The target was an octanoyltransferase from Chloroflexota, and the binder was a 70-residue minibinder.

Target sequence: MDKKHQYIQAFFLGKIDYLSALSFQEKINHLVYSNEINHTILFLEHNNVLTYGSNEKISDEEIYKLDKKNEELSHVRTSRGGQVTLHNPGQLICYPIINIKSYFEGVLEYVRFLENTIIKSLSHYGIESHTVKNRRGIWVNGDQNENYMENKNPSGEKIAAIGLKVIKYITLHGFSLNVSNDLDMFKSFTPCGMPGLEVSSIKNILNKEINLHEVSQKICVSMSEILQIPIKLETEITKLGVKID

Starting binder sequence: GLTKDELALLERGIKQARDELDASVIFKDEFYDGVPEDVDDDDVAMLELPDGRRFLIYINSDGDVVLKEL

Predicted structure:
């Protein structure tokens, strides 16, 4: 790799529907694999959407019926495994599309990097957060070791979720962070297979509106400090030379 | 959690699956069915083969790399 191109480009895209963002990620993933563009991080938010993994027992016919019935909440089958996942406006989405071999020994170290990035970014707001054994994601207001197996979601509230895929060493997806989104929508589902899940957000903790672009900048600062690589956040996606379908 | 040596062994297994089987690696913030109680879900990954088959990969209590088909 040419040392003089050691930087990561980042883009704040605004609101993008889930399937368009997926298609865009796949295009960028291919271009990063072929070294046609630099490693890229996408920041965005999705319209209201429930995504259903391939292992969810609900049929594609039922998903289509639910999607057709509700103009304000999309229902989408995805090819990745897993259970139902909710995204809504005000939830910041971060999709790093990078070659893990450039920075990490493997996939698990990359996951730890994402966890540390989120925790560091939250600390810039004075929010203490942590991981919990056997409970994925980033949590606030709890004890990471105390009650994860027994009677509990009471150990804290989930503020961020991590879900990713790596294809030929190039990443897809990444994480979601609750910033200013409607938390009541989460009460209607058992997100991430965790019955009784409590969720939080930066807005809920700080009692003030927080701009998603500002949080994206904090995340870029955190990532840049951890990786020791410059990250430049842009809003002009045309500088990438790749169109969103 | 895994020791440093166990983590390195797991990552080598993941790398081998990518290199020899063209596997994709998936990490999710969900509980995986069938992971033994003494294995931390944070130390588990999912592999997807080009033909669509999926496996969990993790280190068991004996220190061995395990592939469990889903």
């Amino acid at each position: 790799m040419d040392k003089k191109h050691q930087y990561i480009q980042a883009f704040f895209l605004g609101k993008i529907d889930y399937l368009s963002a997926l298609s865009f990620q796949e295009k960028i993933n291919h271009l990063v694999y072929s070294n046609e563009i630099n490693h890229t991080i996408l920041f965005l938010e999705h319209n209201n959407v429930l995504t259903y993994g391939s292992n969810e027992k609900i049929s594609d016919e039922e998903i289509y019926k639910l999607d057709k019935k509700n103009e304000e909440l999309s229902h989408v089958r995805t090819s990745r495994g897993g259970q139902v996942t909710l995204h809504n406006p005000g939830q910041l989405i971060c999709y790093p599309i990078i070659n893990i071999k450039s920075y990490f020994e493997g996939v698990l170290e990359y996951v730890r990097f994402l966890e540390n990035t989120i925790i560091k970014s939250l600390s810039h707001y004075g929010i203490e957060s942590h991981t919990v054994k056997n409970r994925r994601g980033i949590w606030v207001n709890g004890d990471q070791n105390e009650n994860y197996m027994e009677n509990k979601n009471p150990s804290g509230e989930k503020i961020a979720a991590i879900g990713l895929k790596v294809i030929k060493y190039i990443t897809l997806h990444g994480f979601s962070l609750n910033v200013s989104n409607d938390l009541d929508m989460f009460k209607s589902f058992t997100p991430c297979g965790m019955p009784g899940l409590e969720v939080s957000s930066i807005k809920n903790i700080l009692n003030k509106e927080i701009n998603l672009h500002e949080v994206s900048q904090k995340i870029c600062v955190s990532m840049s400090e951890i990786l020791q690589i410059p990250i430049k956040l842009e809003t002009e996606i045309t500088k990438l030379g790749v169109k969103i379908d | 959690g895994l020791t440093k040596d166990e983590l390195a062994l797991l990552e080598r297994g993941i790398k081998q699956a990518r290199d020899e089987l063209d596997a994709s690696v998936i990490f999710k913030d969900e509980f995986y069915d069938g992971v033994p109680e003494d294995v931390d879900d944070d130390d588990v990954a999912m592999l997807e083969l080009p033909d669509g088959r999926r496996f969990l990969i993790y280190i068991n209590s004996d220190g061995d790399v395990v592939l469990k088909e889903l």

The site centered on a target strand running from A161 to I167. Around it lay a helix bearing the nonpolar V107, L108 and V111, and loops that included G81 to Q83 and the positively charged stretch from V132 to R136. All structures and outcomes here were computed, and none was measured in an assay.

## Trial 1: F31D

F31D left the binder's predicted potency about level with that of the starting design. In a binder loop, F31 had rested against target N134 and R135, whereas aspartate only grazed N134. The ring's contacts thus seemed to offer little net benefit. The starting design remained the running best.

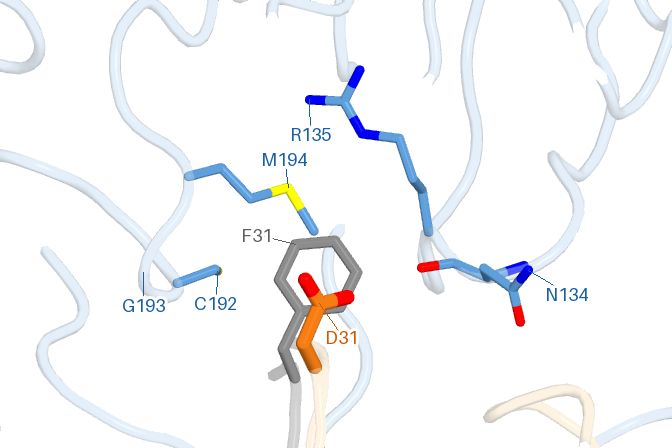
F31D near target N134, R135 and M194, with the old side chain in gray, the new one in orange and target residues in blue. Throughout, dashed lines are the polar contacts of just the one model drawn; the discussion ignores those that don't recur across predictions.

## Trial 2: K15L

The predicted effect of K15L on binding was negligible. Lysine, in the binder's first helix, had scarcely reached target Y169. Leucine packed against that ring, and binder D40 gained a salt bridge to target K133, but these contacts brought no clear advantage and the change was not kept.

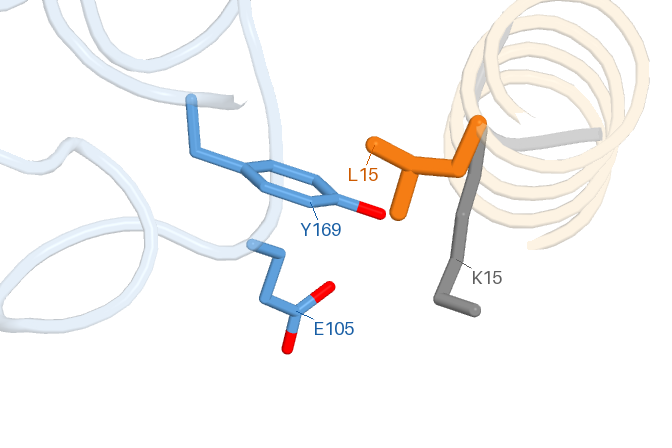
K15L with target E105 and Y169.

## Trial 3: F27S

Per the model, F27S probably lowered affinity. F27, in the binder's first strand, had packed against target V111, R136 and L164 while pairing its backbone with that of L164. The serine variant could not be placed reliably, so its contacts were unknown, but a small polar side chain presumably could not fill this largely nonpolar patch. The running best stood.

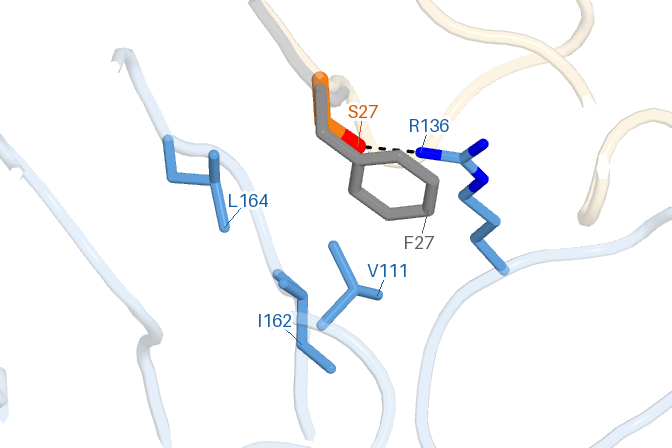
F27S with target V111, R136, I162 and L164.

## Trial 4: S24F

For S24F, the computed binding outlook was likely neutral. Serine in the binder's first strand had touched target K165, and phenylalanine reached I167 as well. However, binder E48 lost its salt bridge to K165, which may have offset the added packing. The change was set aside.

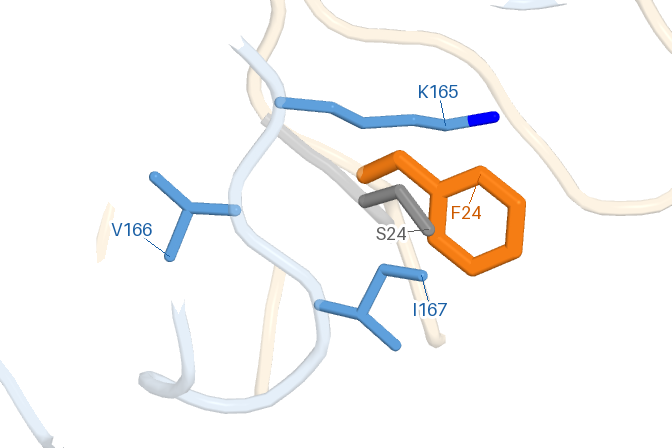
S24F with target K165, V166 and I167.

## Trial 5: F31P

F31P rendered the binder far more potent in the prediction. Proline exchanged the ring's contacts with target N134 and R135 for one with target Y148. Further along the binder, D40 gained a salt bridge to target K133, and both D40 and the backbone of D42 formed hydrogen bonds to N134. Proline restricts backbone rotation and may have favored a loop shape suited to these contacts, since merely removing the ring with aspartate had not helped. This variant became the running best.

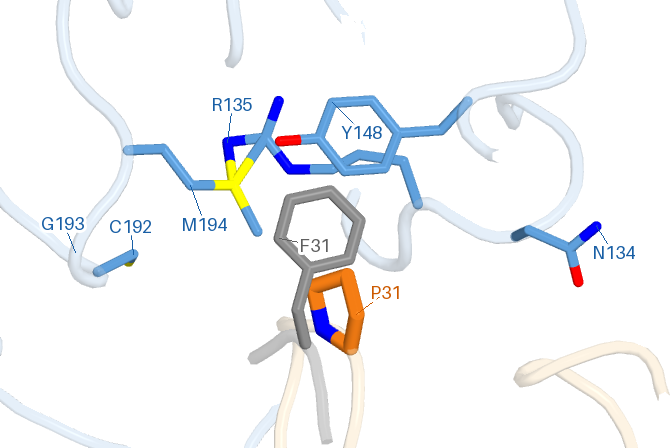
F31P with target N134, R135, Y148 and M194.

## Trial 6: F27I

The modelled effect of F27I on binding was favorable. Isoleucine gave up the ring's contact with target L108 but kept those with V107, V111, R136 and L164, along with the backbone pairing. Unlike serine it preserved nonpolar bulk, and its branched shape, common in strands, may have suited the position better than phenylalanine. F27I was carried forward with F31P.

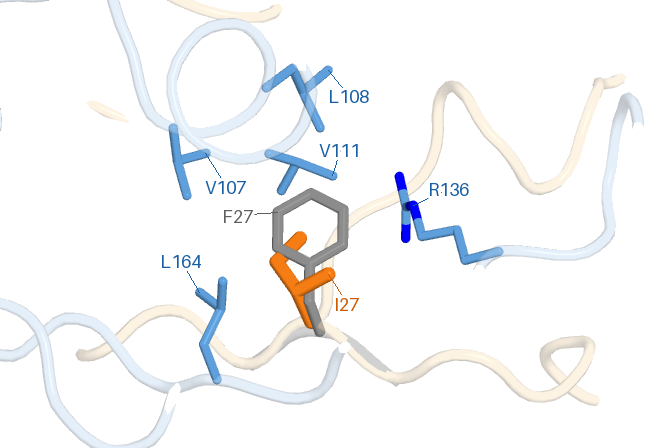
F27I with target V107, L108, V111, R136 and L164.

## Trial 7: D43K

According to the model, D43K probably reduced affinity. The aspartate, in a binder loop, had only brushed target L108, and lysine made no lasting contact. Binder D41 and D42 lost hydrogen bonds to target N134, while the first helix both gained and lost contacts. A positive charge near this basic part of the target may have unsettled the loop. D43 was retained.

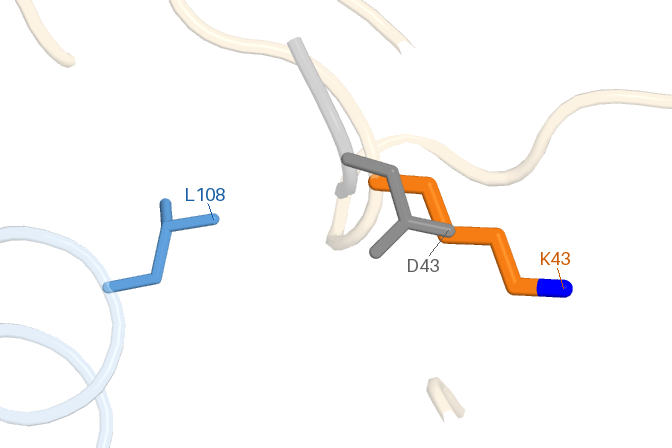
D43K with target L108.

## Trial 8: E11W

The predicted binding outlook for E11W was likely negative. From the binder's first helix, E11 had lain against target G106 and L108 and hydrogen-bonded to the backbone of V107 and L108. A carboxylate suits the exposed amide groups at the start of a helix, and tryptophan cannot accept such bonds. It found no stable contact, and new interactions elsewhere, including a salt bridge from binder D42 to target R112, apparently did not compensate. The change was dropped.

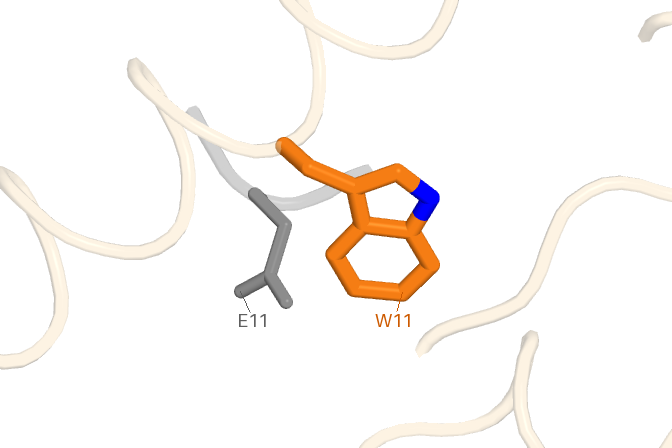
E11W, with the old binder laid onto the new pose and no target residue near enough to draw.

## Trial 9: E11F

E11F made the binder far less potent in the model. No reliable bound arrangement emerged, so the ring's contacts could not be described. Taken with E11W, the result suggested that aromatic bulk was a poor substitute for glutamate's hydrogen bonds to the target backbone. The running best kept E11.

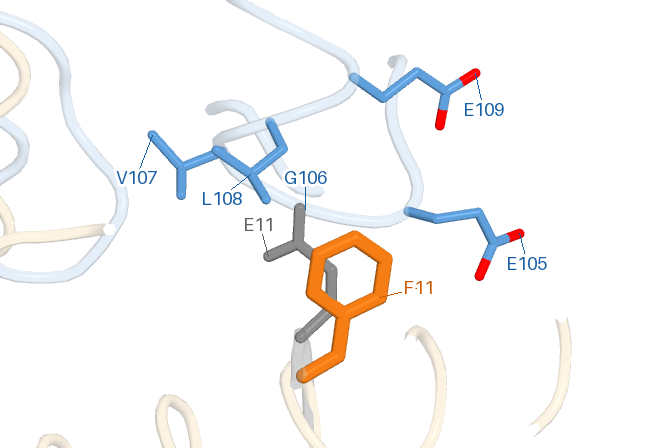
E11F with target residues E105 to E109.

## Trial 10: L10A

The computed effect of L10A on binding was unfavorable. Leucine in the binder's first helix had packed against target L108, which alanine hardly reached. Binder K15 also lost contact with target Y169, although binder E11 added a hydrogen bond to the backbone of target E109. Reduced nonpolar cover over L108 was a plausible cause, and L10 stayed.

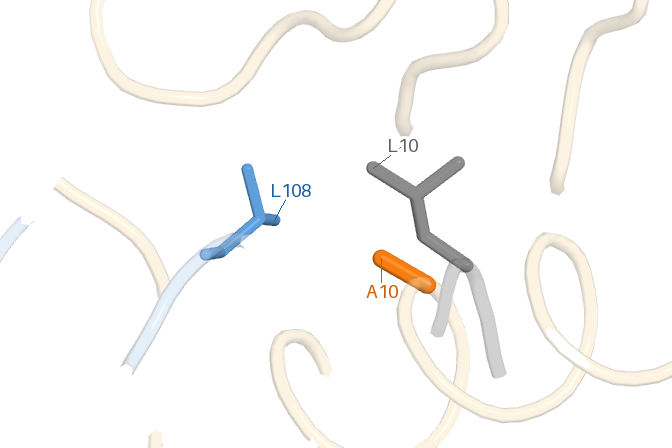
L10A with target L108.

## Trial 11: D41N

Per the model, D41N probably boosted affinity. This binder loop residue kept its backbone hydrogen bond to target N134 and now also packed against it, while binder D29 gained a salt bridge to target R135. Removing a charge from the binder's run of aspartates may have eased internal repulsion and let the loop settle closer. D41N joined F27I/F31P in the running best.

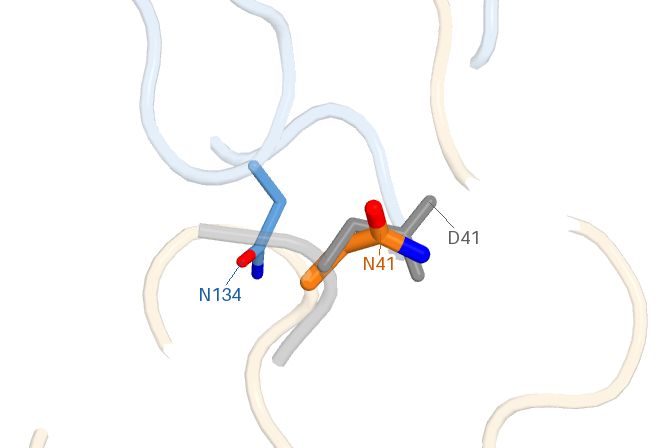
D41N with target N134.

## Trial 12: D42N

For D42N, the modelled binding outlook was likely positive. The aspartate side chain, in the same binder loop, had hydrogen-bonded to the backbone of target N134. Asparagine bonded instead to the backbone of V132, R135 and R136, and packed against both N134 and R135. An amide can donate as well as accept hydrogen bonds, which may explain the fit. Among other shifts, the backbone of binder K28 gained a bond to R136, while binder D29 lost its bonds to R135 and binder P31 left target Y148. The change was carried forward.

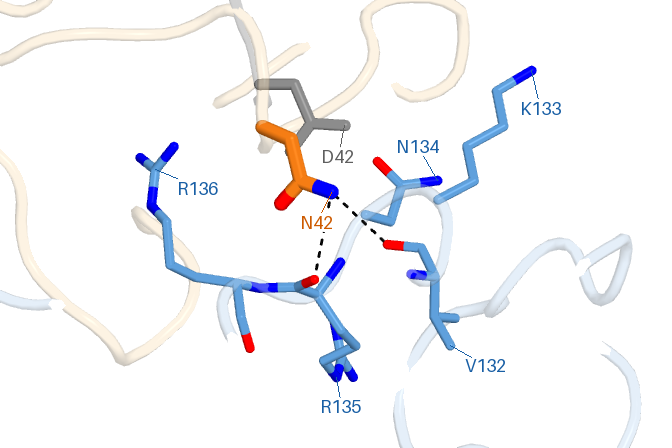
D42N with target residues V132 to R136.

## Trial 13: K28S

K28S rendered the binder neither clearly more nor less potent in the prediction. Lysine, in the loop after the binder's first strand, had lain along target G81 and G82. Serine lost that packing but kept the backbone hydrogen bond to target R136, suggesting that the long side chain contributed little. The running best was unchanged.

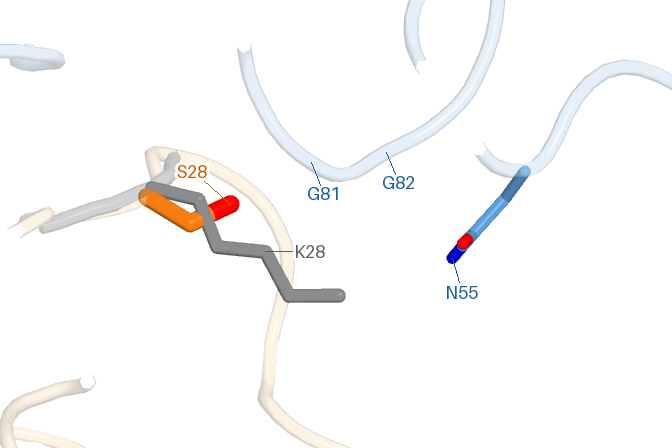
K28S with target N55, G81 and G82.

## Trial 14: R54K

The predicted effect of R54K on binding was essentially null. At this position in the binder's third strand, both arginine and lysine offered a positive charge and a hydrogen bond to target S54, which probably made them interchangeable. R54 was retained.

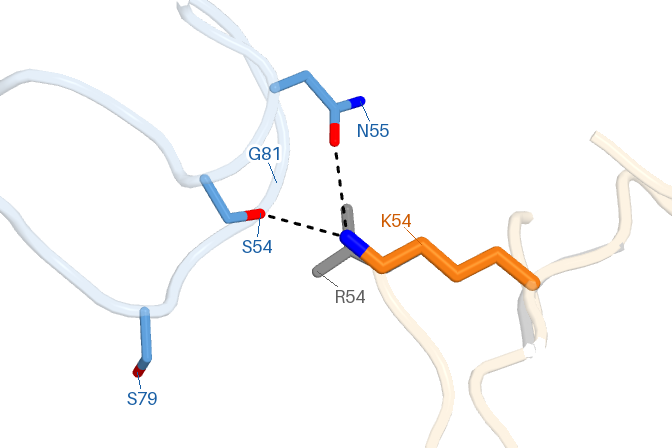
R54K with target S54, N55, S79 and G81.

## Trial 15: K15L

By the model's estimate, K15L, now made on the updated running best, probably did not alter affinity. Leucine again turned a glancing contact with target Y169 into packing, and binder I14 and R54 gained packing on target L108 and S54, respectively. The contacts did not explain why no benefit followed, and the change was not adopted.

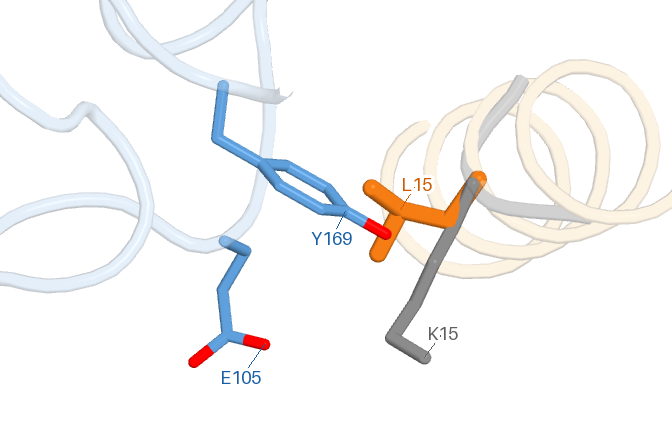
K15L with target E105 and Y169.

## The final design and the target's preferences

The best design overall carried F27I/F31P/D41N/D42N and was predicted to bind far better than the starting design.

Final binder sequence: GLTKDELALLERGIKQARDELDASVIIKDEPYDGVPEDVDNNDVAMLELPDGRRFLIYINSDGDVVLKEL

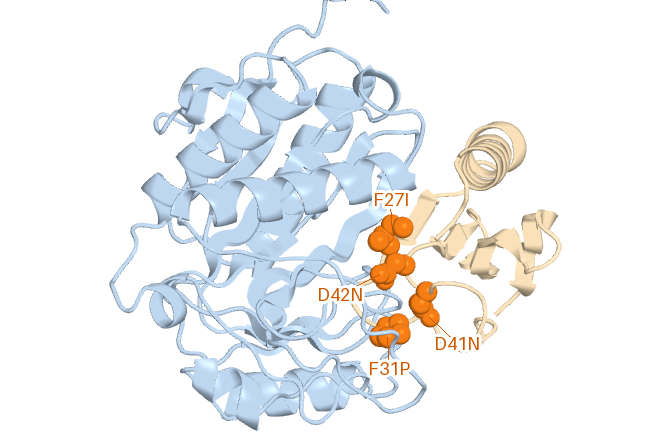
The final complex, with the target in pale blue, the binder in pale orange and side chains that differ from the start as orange spheres.

The predictions favored a binder whose backbone paired with the target strand through V25, I27 and D29, with a nonpolar side chain at position 27 facing target V107, V111 and L164. Isoleucine ranked above phenylalanine there. In the binder's first helix, they favored leucine at 10 against target L108 and glutamate at 11 to bond with the backbone of the target helix. In the binder's loops, they favored proline at 31 and neutral amides at 41 and 42 against the target's V132 to R136 loop, despite that loop's positive charge.

The predictions disfavored serine at binder position 27, aromatic rings at 11, shortening to alanine at 10 and charge reversal at 43. The changes tried at 15, 24, 28 and 54 made little difference, even where they added nonpolar contact with target Y169 or I167.